An isoleucine, set on a helix among basic and polar side chains, marked the binding site on the Gll1213 protein from Gloeobacter. All structures and binding effects reported here were predicted by computation, and none was measured.

Target sequence: MSNAVGRSRPVSGNAAEPGAGSLQQAVAVDNYRAIKVLSIQFSLSRKQVKEIFGISERTQYRYERENPMLKPSVGDRLKRFRRILTQAVDLFEDEGEAERWLASSKVDLEGLAPLDLLGTDEGSKRVEQMLYRAEYGIFG

Starting minibinder, 63 residues: SIEEAREEALSFIRAARGGKKLSEDDLIYLAEVAIDEFPLSSEERRRVIRSAVDEILKAMRNQ

In the starting model, binder L22, D26, Y29 and L30 surrounded that isoleucine, target I40, while binder F12, L30 and V33 met target V37. Binder D36 and E37 formed salt bridges with target R33 and R7, respectively. Each variant was compared with the reference, the best design up to that point.

## Variant 1: position 16

The mutation was A to V at position 16, in binder helix 1, where alanine touched target L23. Predicted affinity was higher, and this variant became the reference. The binder shifted, setting V16 against target Q41 and D36 closer against target R33. The branched side chain probably filled space that alanine had left open.

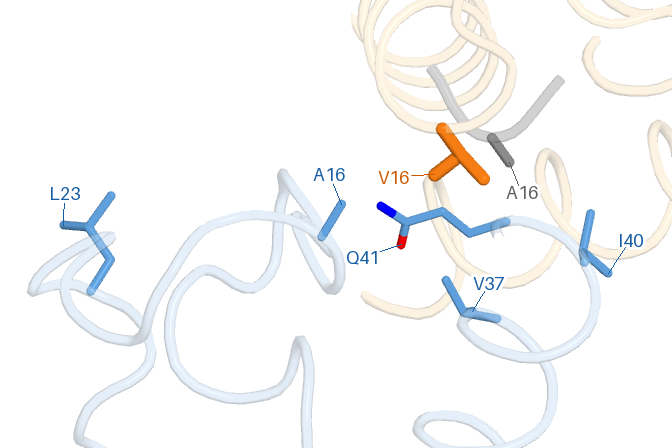
A to V at position 16 near target L23, V37 and Q41, with the old side chain gray, the new one orange and target residues blue. In every panel, a dashed line is a polar contact in that particular model; the text goes by what most predictions agree on, which may be fewer bonds.

## Variant 2: positions 34 and 36

A to S at position 34, in helix 2, accompanied D to W at position 36, in the following loop. A34 had no stable target contact, whereas D36 paired with target R33. Computed binding went down, and the reference was kept. S34 grazed target V11 and W36 lay against target R7. Losing the salt bridge was a plausible cause, although the mutations were not separated here.

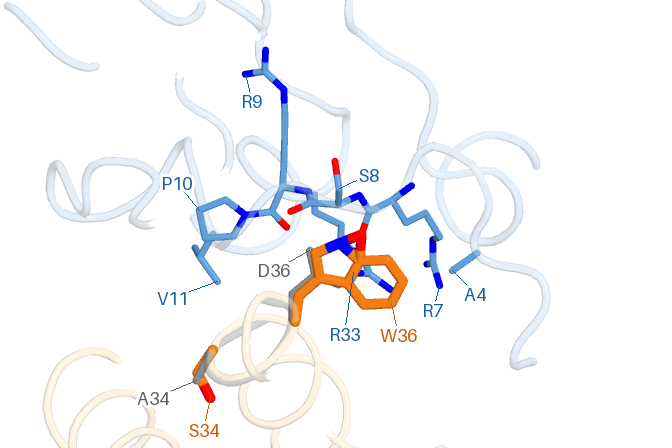
A to S at position 34 and D to W at position 36 near target R7, V11 and R33, with the old binder overlaid on the new pose.

## Variant 3: position 15

A15, in helix 1, had no regular target partner, and was changed from A to E. The variant ranked lower and was dropped. E15 hydrogen-bonded to target S22 and the L23 backbone, but sat near target E95. Repulsion between the acids may have outweighed the new bonds.

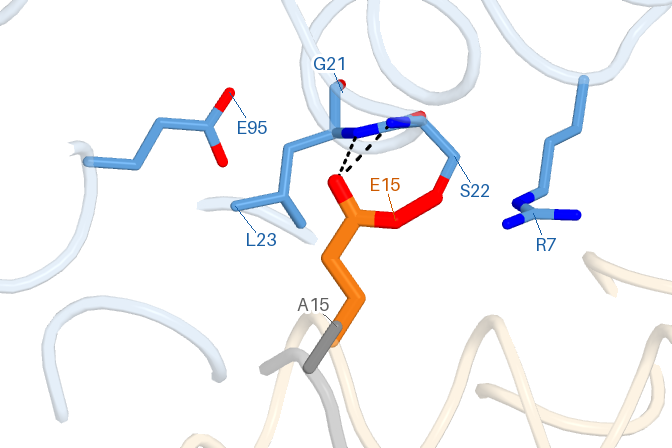
A to E at position 15, with target S22, L23 and E95.

## Variant 4: positions 16 and 20

V to I at position 16 was combined with K to E at position 20. V16 rested on target Q41, while K20, in the adjoining loop, hydrogen-bonded to the Q41 backbone and paired with target E99. Predicted binding was far weaker, so neither was retained. No reliable pose emerged. Charge reversal near E99 was a likely liability, though the larger isoleucine could also have contributed.

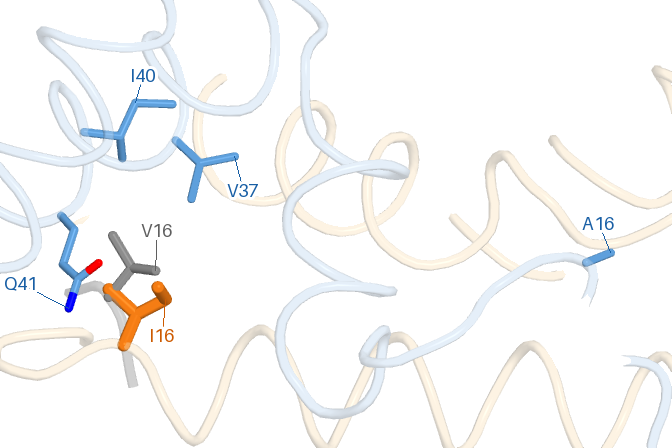
V to I at position 16, with target V37, I40 and Q41.

## Variant 5: position 20

K to I at position 20 replaced, on its own, the lysine that reached target Q41 and E99. It was predicted to be strongly deleterious and was discarded. The binder again could not be placed with confidence. Isoleucine lacks the reach and the charged, hydrogen-bonding tip that this polar spot appeared to need.

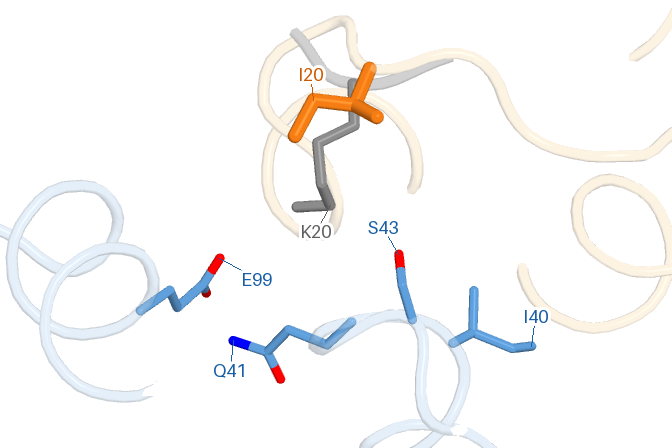
K to I at position 20, with target I40, Q41 and E99.

## Variant 6: positions 29 and 37

The mutations were Y to E at position 29 and E to Y at position 37. Y29, in helix 2, lay across target R33, K36 and I40, and loop residue E37 only brushed target G6. Computed binding fell sharply, leaving the reference unchanged. E29 still touched K36 and I40, and Y37 met target Q25. Binder E29 and E32 now paired with R33, but D36 lost it, and F12 left target V37. The new salt bridges apparently could not replace the aromatic ring and the original arrangement, though either mutation might have been responsible.

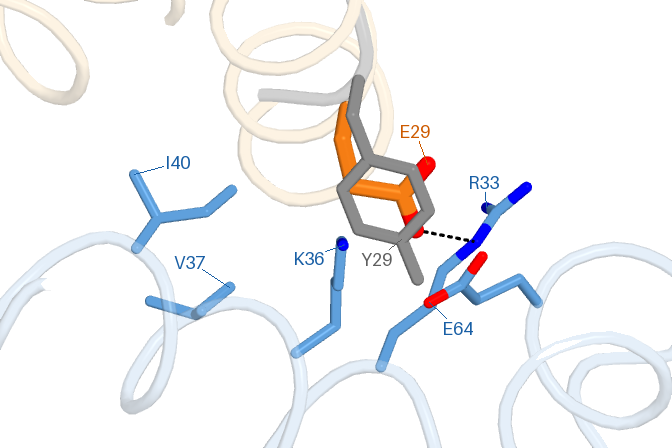
Y to E at position 29, with target R33, K36 and I40.

## Variant 7: position 38

F to Y at position 38 added a hydroxyl to a loop residue with no lasting target contact. The change was predicted to be neutral and was not adopted. Y38 also stayed off the target, and a shift that brought binder F12 to target L23 gave no evident benefit.

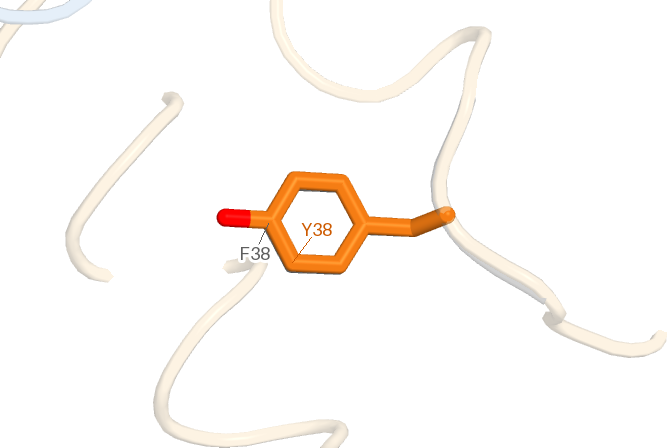
F to Y at position 38, with the old binder overlaid on the new pose and no target residue close enough to draw.

## Variant 8: position 12

F to I at position 12 removed a helix 1 ring that leaned on target V37. Predicted affinity was lower, and phenylalanine stayed. I12 held no consistent target contact, suggesting that the shorter side chain could not reach this hydrophobic patch.

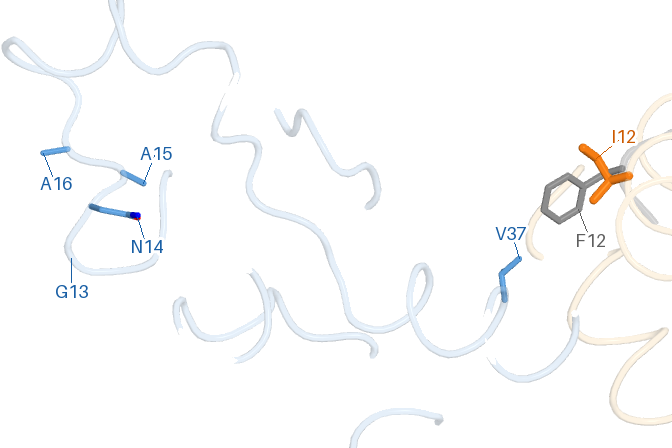
F to I at position 12, with target A15, A16 and V37.

## Variant 9: position 60

M to Q at position 60 altered a helix 3 residue outside the interface. This variant ranked higher and became the reference. The pose moved, but Q60 did not engage the target either, so the contacts left the gain unexplained.

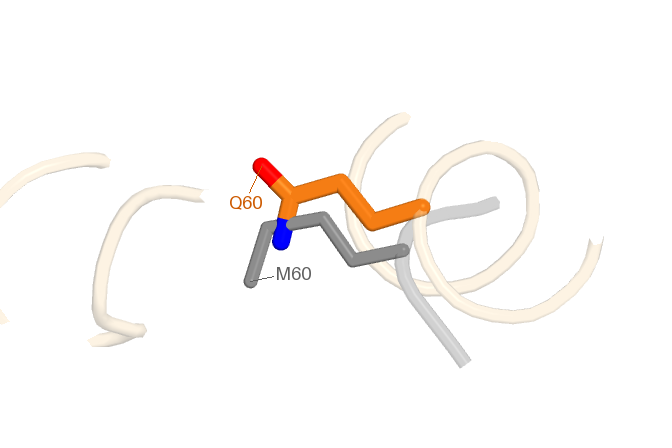
M to Q at position 60, with no target residue close enough to draw.

## Variant 10: positions 18 and 51

G to K at position 18, in the first loop, came with S to A at position 51, in helix 3. Neither original residue had a steady target partner. Computed binding went up, and both mutations were carried forward. K18 lay along target E95, G96 and E99, forming salt bridges with the glutamates, while K20 gave up E99. Binder E8 and F12 gained contact with target R7, and A51 remained off the interface. Charge complementarity at K18 was the likeliest explanation, but neither mutation was tested alone.

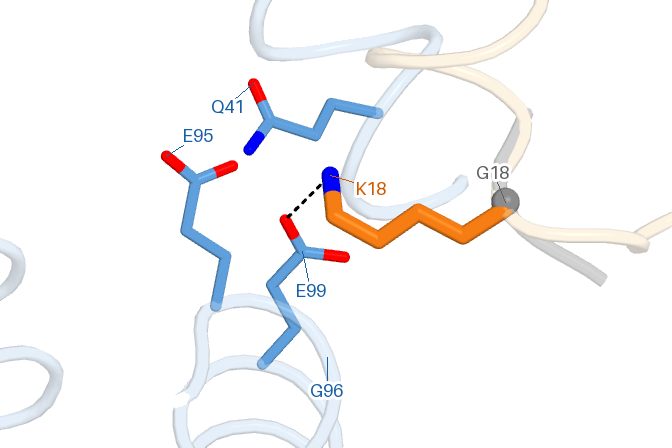
G to K at position 18, with target E95, G96 and E99.

## Variant 11: positions 26 and 33

Helix 2 received D to V at position 26 and V to M at position 33. D26 touched target I40, and V33 touched target R33 and V37. The pair ranked far lower and was rejected. Both new residues kept those partners, but binder Y29 lost I40, L30 lost V37, and V16 moved from Q41 to I40. The longer methionine may have unseated the helix, although a role for V26 could not be excluded.

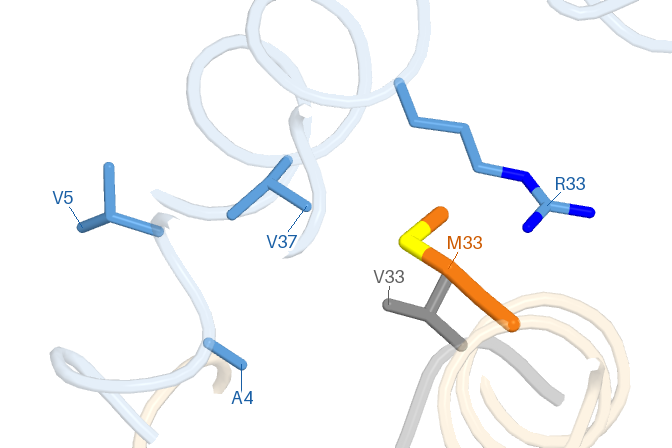
V to M at position 33, with target R33 and V37.

## Variant 12: positions 16 and 18

V to R at position 16 was paired with K to M at position 18. V16 contacted target Q41, and K18 bridged target E95 and E99. Predicted affinity was much lower, and the reference stood. R16 reached target V37 and Q41, while M18 still touched the glutamates but could not form salt bridges. The binder also released target R7. Lost charge pairing, crowding by arginine, or both could have explained the drop.

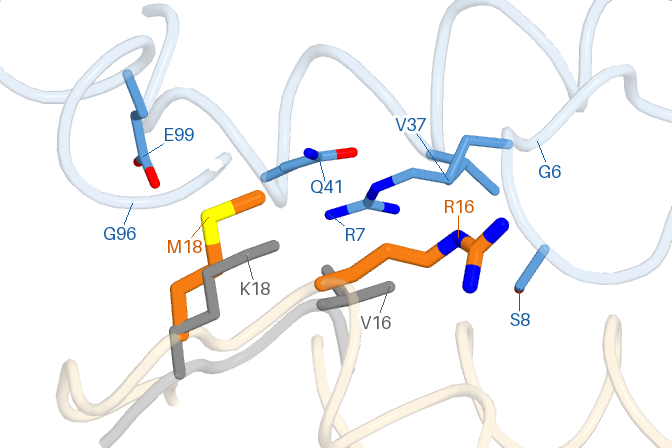
V to R at position 16 and K to M at position 18, with target V37, Q41 and E99.

## Variant 13: position 15

A to E at position 15 was applied to the newer reference, where alanine still had no regular target contact. Predicted binding was weaker, and the mutation was set aside. E15 again approached target E95, now without hydrogen bonds, which supported repulsion as the shared cause.

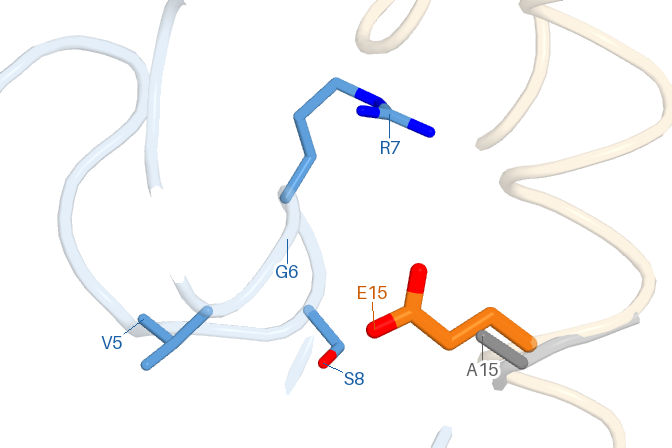
A to E at position 15, with target V5, G6, R7 and S8.

## Variant 14: position 59

A to E at position 59 introduced an acid in helix 3, where alanine had no stable target contact. Computed binding was essentially unchanged, and the reference remained. E59 stayed off the target. Binder K20 regained target E99 while Y29 lost target R33, changes that were perhaps minor or offsetting.

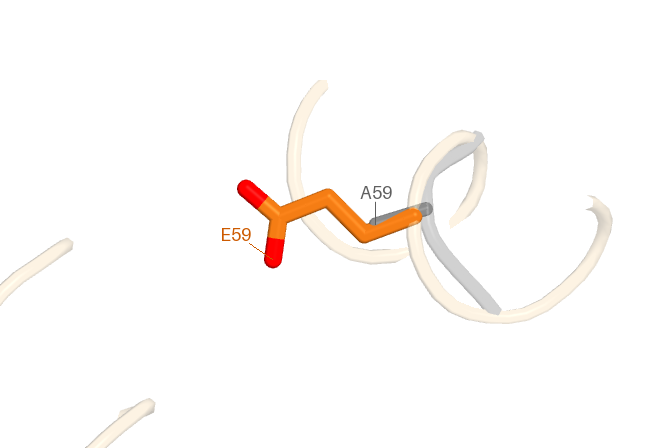
A to E at position 59, with the old binder overlaid on the new pose and no target residue close enough to draw.

## Variant 15: position 7

E to Q at position 7 removed a helix 1 charge with no consistent target partner. The variant ranked about level with the reference and did not replace it. Q7 found no partner either. Binder E8 and F12 lost target R7, suggesting that contacts with this loop arginine contributed little.

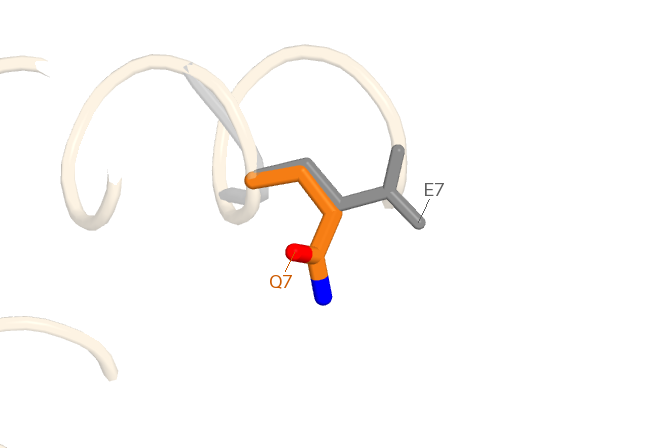
E to Q at position 7, with the old binder overlaid on the new pose and no target residue close enough to draw.

## Variant 16: position 30

L to Q at position 30 changed a helix 2 residue nestled against target V37 and I40. The mutation was predicted to be highly deleterious and was not kept. The model yielded no dependable pose, probably because a polar amide was poorly suited to burial against these hydrophobic side chains.

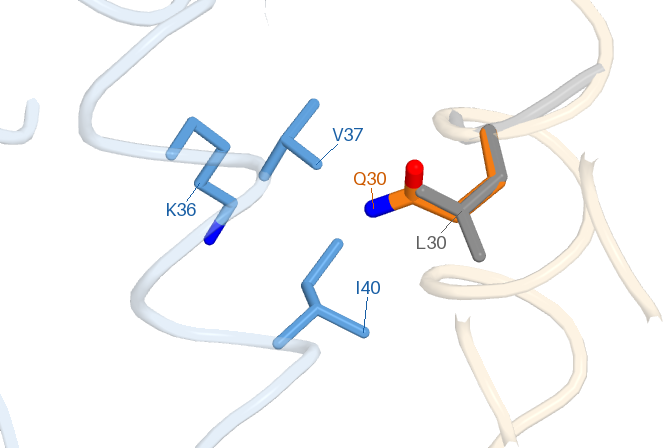
L to Q at position 30 near target K36, V37 and I40, with the variant overlaid on the earlier design's pose.

## Variant 17: position 36

D to W at position 36, this time alone, replaced the aspartate paired with target R33. Computed binding went down, and aspartate was retained. W36 lay against R33 without a salt bridge, and binder E8 and F12 lost target R7. Because variant 15 had tolerated losing R7, the missing charge pair was the more probable cause, consistent with variant 2.

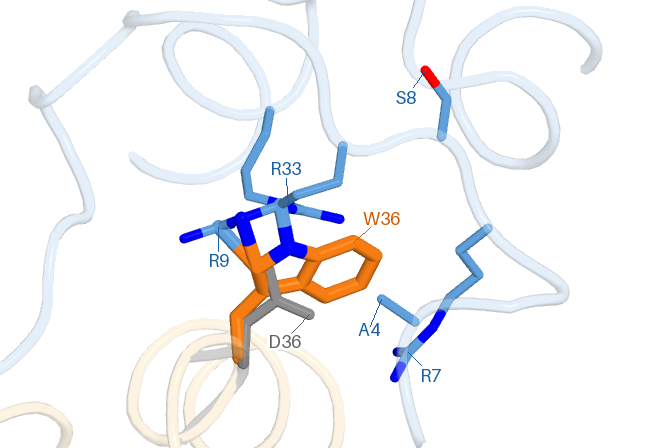
D to W at position 36 near target R7 and R33, with the old binder overlaid on the new pose.

## Final design and target preferences

The best design was variant 10, which carried A to V at position 16, G to K at position 18, S to A at position 51 and M to Q at position 60. Its predicted binding was far stronger than that of the starting design, and its interface was modelled with confidence.

Final sequence: SIEEAREEALSFIRAVRKGKKLSEDDLIYLAEVAIDEFPLSSEERRRVIRAAVDEILKAQRNQ

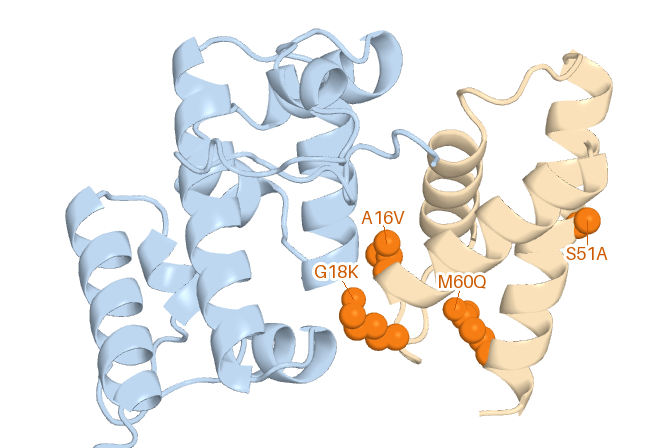
The final complex, with the target pale blue, the binder pale orange and side chains that differ from the start as orange spheres.

The predictions favored a hydrophobic center over target V37 and I40, with leucine at binder position 30 and an aromatic ring at position 12. Binder L22, D26, Y29 and V33 completed this surface, although none was mutated alone. Valine was preferred to alanine at position 16, beside target Q41.

Around that center, the models favored lysine at binder position 20 for the target Q41 backbone, aspartate at position 36 for target R33 and, on evidence from paired mutations, lysine at position 18 for target E95 and E99. Contacts with target R7 appeared dispensable. The predictions argued against an acid at position 15 near target E95, a polar residue at position 30, and trading the charges at positions 20 or 36 for hydrophobic bulk.